# Binder side chains at a glutaredoxin interface

The target is a bacterial glutaredoxin.

Target sequence: MSTTHEKIDQIVKGHPVVLFMKGTAQFPMCGFSGRAIQILKACGVDKPHTVNVLEDDEIRQGIKDYANWPTIPQLYVKGEFIGGSDIMMEMYQSGELQPLLAA

Starting binder sequence: SLAVEKKVQKLKKLVYKGGLSKEEVKEYMKIVFELMKEMADIFEKTESPKIKEKLRELIQILFGIEGILYATSEEYYDP

The two are predicted to dock like this:
């Protein structure tokens, strides 16, 4: 297990809601990352733990391998990978995302 | 009064004209990211709420531009 993998594992298990994204919650730097933050806000999650992958290329590459998911953003809830922007929108629209984040 | 605002508006005009080649899409997406980096740096350094709010408005324009470029050619997209 790589040092990057261990770091990612500690991050996703150390916080109830983790979003790996481009930019910050206050200043997203990709439309998909901006949408992910707005969905979390709409679900009542105002202060998720965010990781700006543009600041750390090892994390950016490592997170794709960690979840076996090729894109950013990536949402983790209670240590489990949920999905990216499209999955988050689908789950939000279906009403499945809100209780997952509240539980 | 922000120099970055003029650059964003210029890029918006170029992209919204339509008829972009694959080379232009790649070039303009690179410019989008460079402008986002410049704006992020200003955002972090400024103490002005007015400038921060202007930057949030400009980044939304860049998100729109990004969407048009992505729809034109997905080959440039670095997820």
């Amino acid at each position: 297990m790589s040092t990057t993998h261990e770091k990612i594992d500690q991050i996703v298990k150390g916080h109830p809601v983790v979003l790996f994204m481009k930019g910050t919650a206050q200043f997203p730097m990709c439309g998909f990352s901006g949408r992910a933050i707005q969905i979390l806000k709409a679900c009542g999650v105002d202060k998720p733990h965010t990781v700006n992958v543009l600041e750390d290329d090892e994390i950016r590459q490592g997170i794709k391998d960690y979840a076996n998911w090729p894109t950013i953003p990536q949402l983790y809830v209670k240590g489990e990978f949920i999905g990216g922007s499209d999955i988050m929108m689908e789950m939000y629209q279906s009403g499945e995302l809100q209780p997952l984040l509240a539980a | 009064s922000l120099a970055v605002e003029k650059k964003v508006q210029k890029l918006k005009k170029l992209v919204y004209k339509g008829g972009l080649s694959k080379e232009e899409v790649k070039e303009y997406m690179k410019i989008v990211f460079e402008l986002m980096k410049e704006m992020a740096d200003i955002f972090e350094k400024t103490e002005s709420p007015k400038i921060k709010e202007k930057l949030r408005e400009l980044i939304q324009i860049l998100f729109g531009i990004e969407g048009i470029l992505y729809a034109t050619s997905e080959e440039y997209y670095d997820p």

Every gain, loss or lack of effect described here is a computed estimate, as is every structure, and none has been measured.

## Helix 3 opposite the target's Cys30 and Gly31

The first variant changes the binder's phenylalanine 63 to leucine, in helix 3, and is predicted to destabilize the complex relative to the starting design. That design is the reference, and each variant is built on and compared with the reference until a better one takes its place. Phe63 lies across the target's Pro28, Met29, Cys30 and Gly31, whereas leucine reaches only Cys30. The binder's Phe43 also loses touch with target Gln26. Leucine is still hydrophobic, so what it lacks is probably the broad face of the ring.

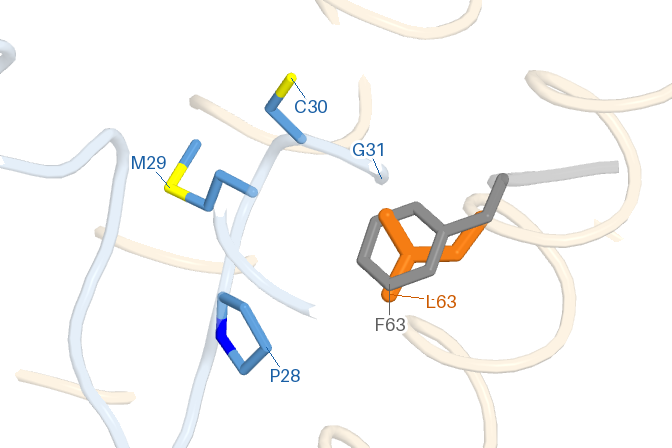
Phenylalanine 63 to leucine, with the old side chain in gray, the new one in orange and target Pro28, Met29, Cys30 and Gly31 in blue. In every panel, a dashed line is a polar contact in that particular model; the text counts only contacts that most of the models share.

One turn along the helix, changing glutamate 66 to arginine is predicted to destabilize the complex greatly. Glu66 only grazes the target's Cys30 and Gly31, yet with arginine the binder can no longer be placed reliably. The added length or the reversed charge could be responsible.

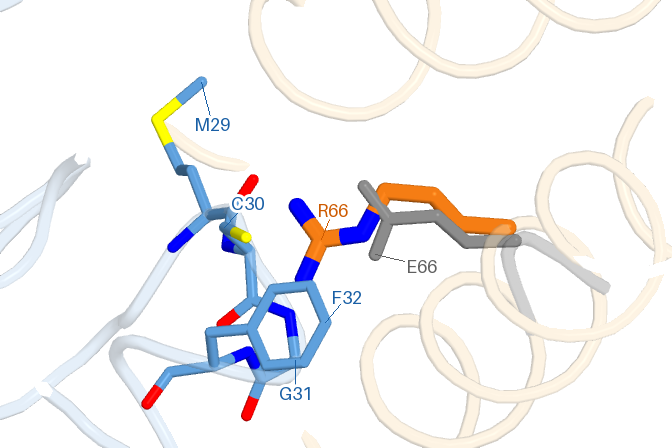
Glutamate 66 to arginine, overlaid on the reference pose beside target Met29 through Phe32.

Glutamate 66 to alanine also brings a large predicted destabilization, again without a dependable binding geometry. Alanine is unlikely to crowd anything, so glutamate itself seems to supply something, despite its light contact.

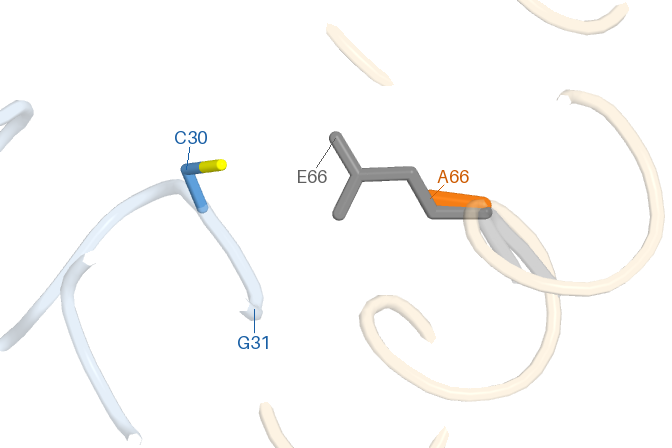
Glutamate 66 to alanine, overlaid on the reference pose beside target Cys30 and Gly31.

## Helices 2 and 3 around the target's Phe27 loop

In helix 2, methionine 36 to tyrosine together with methionine 39 to serine is predicted to destabilize the complex. In the reference, Met36 rests on target Met29 and Met39 on target Phe27. The variant's placement is uncertain, and the cost could come from tyrosine at 36, the lost hydrophobic surface at 39, or both.

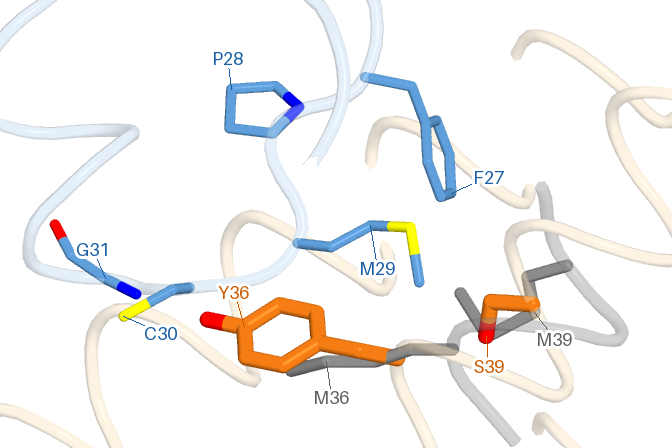
Methionine 36 to tyrosine and methionine 39 to serine, with target Phe27 through Gly31.

Changing alanine 40 to valine is predicted to destabilize the complex severely. The methyl group of Ala40 sits against the target's Phe27 and Met29, and no convincing arrangement emerges with valine. There is probably too little room here for a branched side chain.

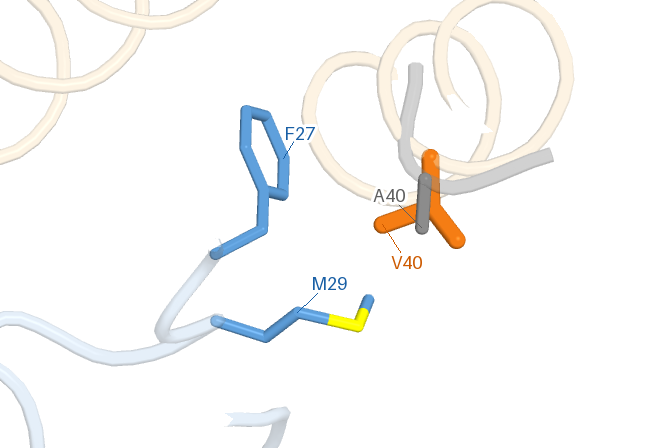
Alanine 40 to valine, next to target Phe27 and Met29.

Changing isoleucine 59 to glutamine, in helix 3, is predicted to stabilize the complex greatly. Isoleucine offers only nonpolar contact with target Phe27. Glutamine keeps that contact and adds a hydrogen bond to the backbone of target Pro28, which plausibly helps fix the helix against the loop.

The surroundings shift too. The binder's Phe33, Met36 and Tyr70 pick up target Met29, Phe27 and Phe32, respectively, while its Leu55 eases away from target Phe27 and its Phe63 from target Met29. This variant becomes the reference.

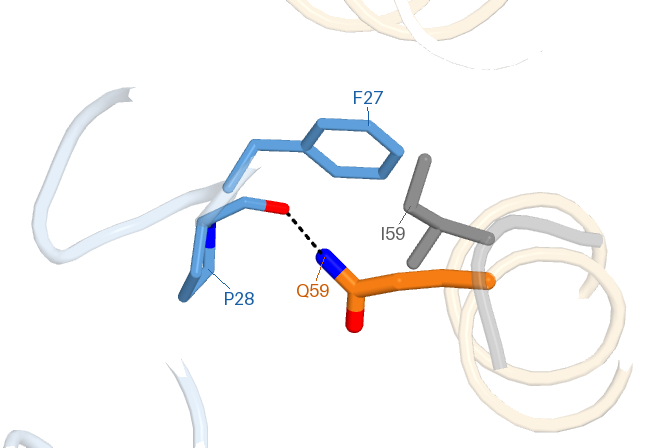
Isoleucine 59 to glutamine, next to target Phe27 and Pro28.

With Gln59 in place, phenylalanine 43 to tyrosine plus tyrosine 70 to alanine is predicted to destabilize the complex. Tyr43 stays on target Phe27 but gives up Gln26, and Ala70 loses the contact that tyrosine makes with target Phe32. In the binder's tail, Asp78 and Pro79 gain backbone hydrogen bonds with target Lys22 and Ile72, which evidently do not compensate. The blame cannot be assigned to either change alone.

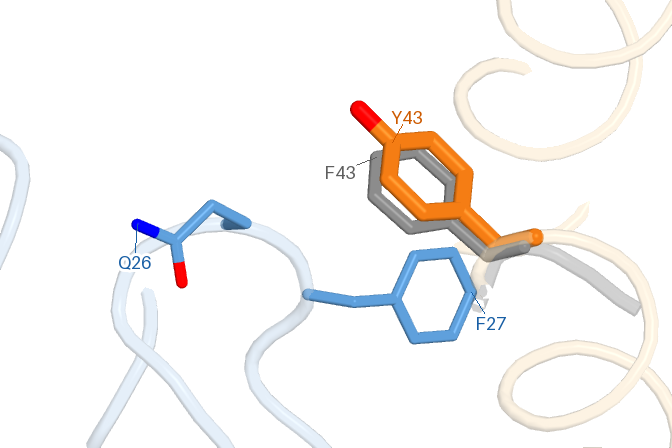
Phenylalanine 43 to tyrosine, beside target Gln26 and Phe27.

Methionine 36 to phenylalanine leaves the predicted stability about the same. The ring keeps contact with target Met29 but not Phe27, and the binder's Phe33 comes off Met29. Meanwhile, binder Tyr77 meets target Phe32, and binder Asp78 gains backbone hydrogen bonds with target Lys22 and Arg60. Position 36 appears to tolerate this ring without benefiting from it, and the reference keeps methionine.

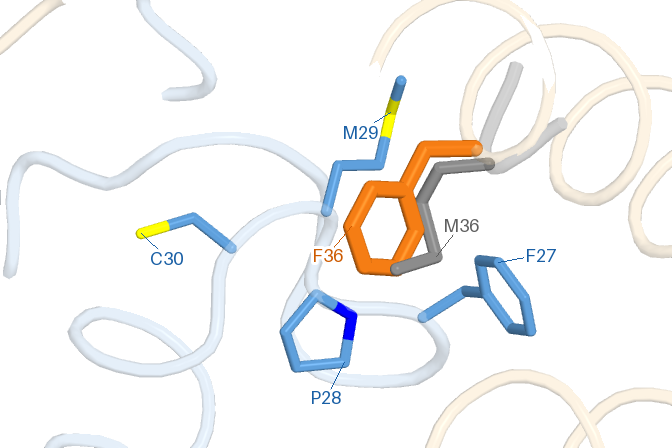
Methionine 36 to phenylalanine, with target Phe27 through Cys30.

For methionine 39 to lysine, the prediction is a strong destabilization. Met39 helps cover target Phe27, and the lysine variant has no well-defined placement. A likely reason is the cost of bringing a charged group into a nonpolar contact.

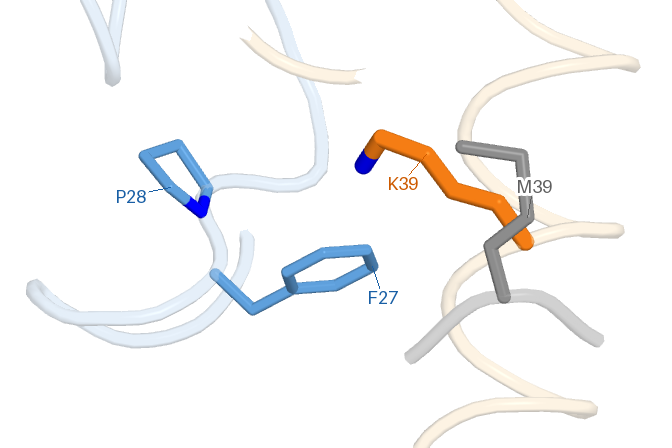
Methionine 39 to lysine, near target Phe27 and Pro28.

## Along the target's Pro28 to Gly31 stretch

Combining leucine 55 to phenylalanine with phenylalanine 63 to isoleucine is predicted to destabilize the complex sharply. In the reference, Leu55 just brushes target Phe27, while Phe63 covers target Pro28, Cys30 and Gly31. The variant's contacts cannot be read with confidence. Losing the ring at 63 fits the earlier leucine result, though extra bulk at 55 may contribute.

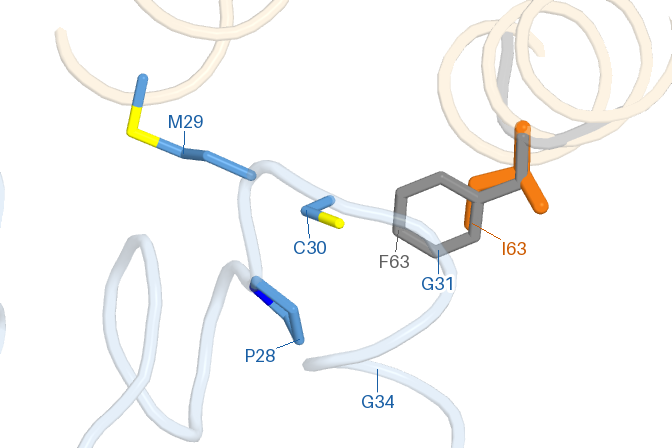
Phenylalanine 63 to isoleucine, with target Pro28 through Gly31 and Gly34.

The next variant changes phenylalanine 43 to leucine and glutamate 66 to glutamine, and is predicted to destabilize the complex greatly. Leu43 still touches target Gln26 and Phe27. In the current reference, Glu66 hydrogen-bonds to the backbone of target Gly31, but Gln66 bonds to that of Met29 instead. Binder Phe33 also loses target Leu54.

Target Gly31 lies at the start of a helix, where exposed backbone NH groups often welcome a carboxylate. That could explain a preference for glutamate, but this pair does not isolate it.

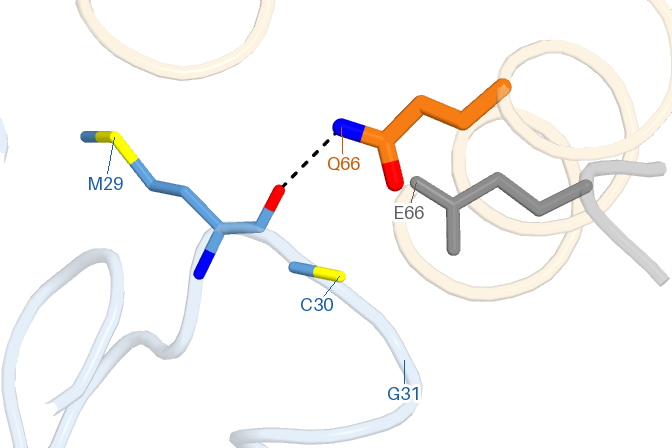
Glutamate 66 to glutamine, beside target Met29, Cys30 and Gly31.

Changing glutamine 59 to tyrosine and phenylalanine 63 to tyrosine is predicted to destabilize the complex severely. The pair replaces the amide that bonds to target Pro28 and adds a hydroxyl to the ring lying over target Pro28, Cys30 and Gly31. Crowding is plausible, but the new geometry is too uncertain to show which change matters.

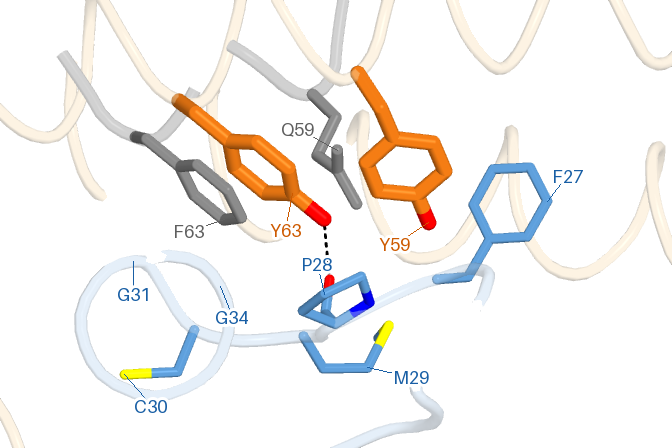
Glutamine 59 and phenylalanine 63 each changed to tyrosine, with target Phe27 through Gly31 and Gly34.

On its own, glutamate 66 to aspartate is predicted to destabilize the complex. Aspartate keeps the charge but is one methylene shorter, and it makes no lasting contact with target Gly31 or its neighbors. Binder Met36 and Tyr70 also let go of target Phe27 and Phe32, respectively. The position seems to need reach as well as charge.

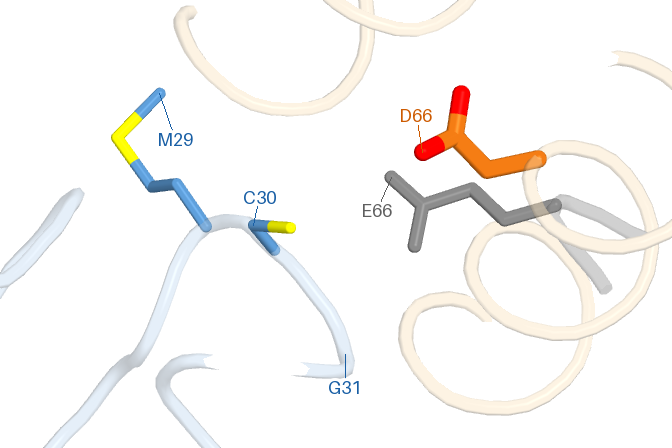
Glutamate 66 to aspartate, beside target Met29, Cys30 and Gly31.

Phenylalanine 63 to valine carries a large predicted destabilization. Valine holds on to target Gly31 but leaves Pro28 and Cys30, and binder Met36 slips off target Phe27. Like leucine, it probably cannot span the surface that the flat ring covers.

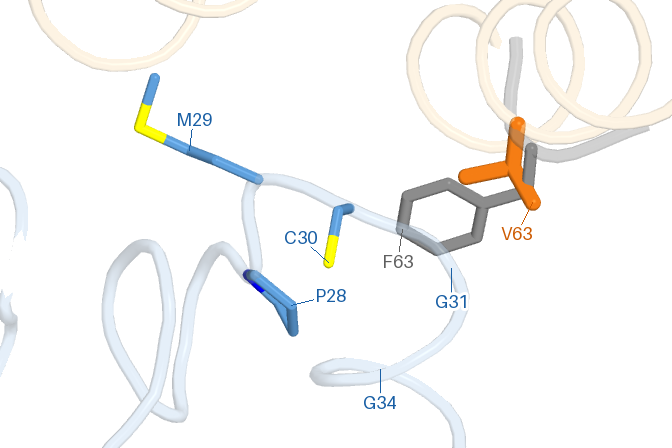
Phenylalanine 63 to valine, with target Pro28 through Gly31 and Gly34.

Lysine 37 to methionine, in helix 2, paired with glutamate 66 to aspartate is predicted to destabilize the complex greatly. Met37 rests on target Met29 as lysine does, while Asp66 again misses the bond to target Gly31. The loss exceeds that of aspartate alone, suggesting an added cost at 37 that the contacts do not explain.

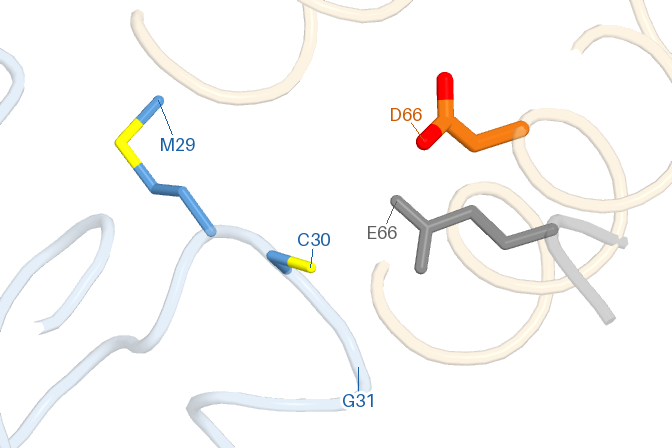
Glutamate 66 to aspartate in the paired variant, beside target Met29, Cys30 and Gly31.

## The binder's tail and the helix faces

Changing methionine 39 to histidine and aspartate 78 to arginine is predicted to destabilize the complex strongly. His39 still meets target Phe27, though with a more polar surface, and binder Met36 and Phe43 lose target Phe27 and Gln26, respectively. In the tail, Asp78 forms salt bridges with target Lys22 and Lys64, whereas arginine merely leans on target Thr71. A positive charge probably suits this basic patch poorly, but either change could contribute.

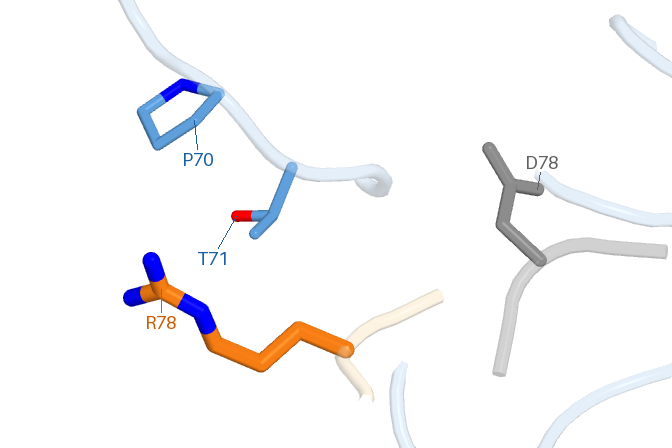
Aspartate 78 to arginine, with the reference binder overlaid on the variant's pose near target Pro70 and Thr71.

Changing methionine 39 to leucine and arginine 56 to tyrosine is predicted to stabilize the complex. Leucine preserves the nonpolar contact with target Phe27. In helix 3, Arg56 only skims target Gln26, while tyrosine hydrogen-bonds to that residue's backbone and lies against Phe27. Binder Leu55 returns to Phe27 as Met36 leaves it, and the tail gains backbone hydrogen bonds with target Lys22 and Ile72.

Tyrosine's new contacts offer a plausible explanation, but neither change is tested alone. Both join Gln59 in the new reference.

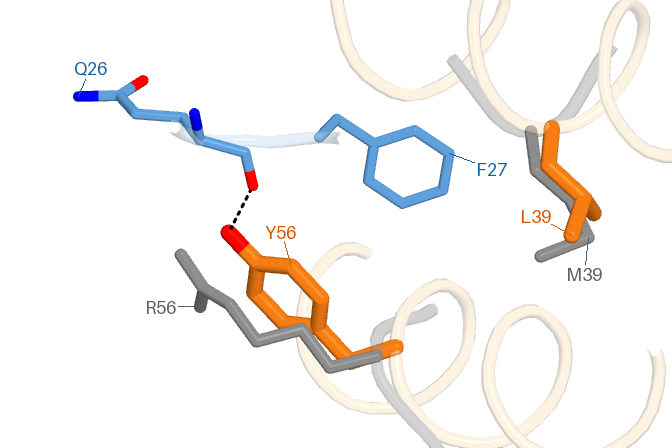
Methionine 39 to leucine and arginine 56 to tyrosine, beside target Gln26 and Phe27.

Phenylalanine 63 to threonine with tyrosine 70 to tryptophan is predicted to destabilize the complex. Threonine touches only target Gly31, and binder Pro79 loses its bond to target Ile72. Neither side chain at 70 stays in contact with the target here, so the missing ring at 63 is the likelier cause, though the pair cannot prove it.

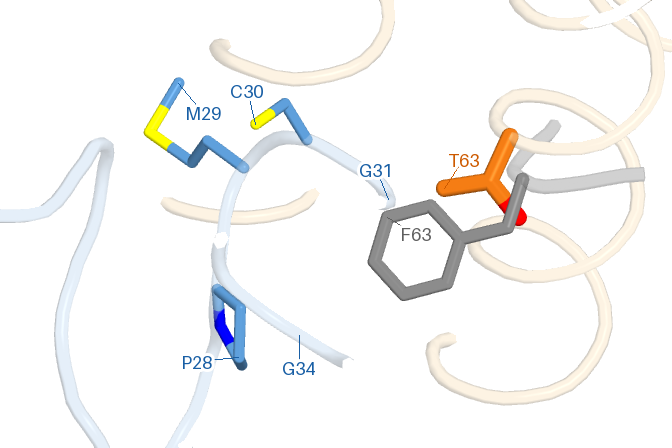
Phenylalanine 63 to threonine, with target Pro28 through Gly31 and Gly34.

At the binder's C-terminus, proline 79 to glutamine is predicted to be roughly neutral. Proline sits against target Thr71 and makes a backbone-to-backbone hydrogen bond with Ile72, while glutamine's backbone bonds to target Arg60 and Lys64 instead. Binder Asp78 moves its salt bridge from target Arg60 to Lys22. The tail seems to exchange one workable arrangement for another, and the reference keeps proline.

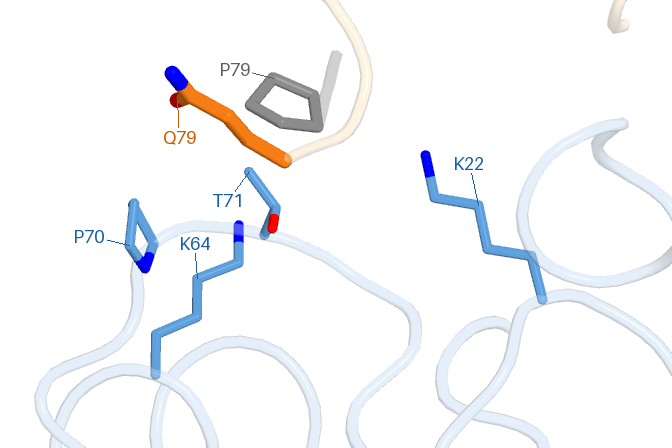
Proline 79 to glutamine, with target Lys22, Lys64, Pro70 and Thr71.

## The whole interface

The best design carries methionine 39 to leucine, arginine 56 to tyrosine and isoleucine 59 to glutamine. Together they are predicted to stabilize the complex greatly relative to the start, and the interface is modelled with confidence.

Final binder sequence: SLAVEKKVQKLKKLVYKGGLSKEEVKEYMKIVFELMKELADIFEKTESPKIKEKLYELQQILFGIEGILYATSEEYYDP

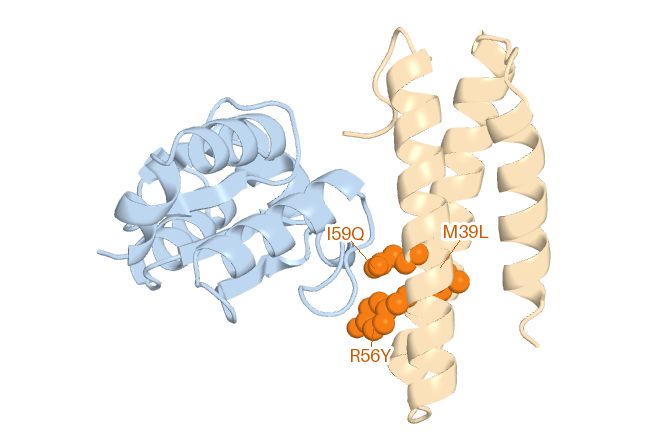
The final complex, with the target in pale blue, the binder in pale orange and the changed side chains Leu39, Tyr56 and Gln59 as orange spheres.

The predictions favor a binder that encloses target Phe27 and hydrogen-bonds to the backbone nearby. On binder helix 2, that means a nonpolar side chain at 39, a small alanine at 40 and phenylalanine at 43, with methionine or phenylalanine at 36 against target Met29. On helix 3, Tyr56 and Gln59 each combine contact with target Phe27 and a bond to the target's backbone. Binder Phe63 supplies a flat ring over target Pro28, Cys30 and Gly31, and binder Glu66 has the charge and reach for the Gly31 backbone. The tail accepts proline or glutamine at 79 and probably benefits from an acidic residue at 78.

The predictions argue against valine's extra bulk at 40, lysine at 39, a smaller aliphatic side chain at 63, and shortening glutamate 66 or removing its charge. Other polar residues at 39 and arginine at 78 also look unfavorable, though that evidence comes only from paired changes.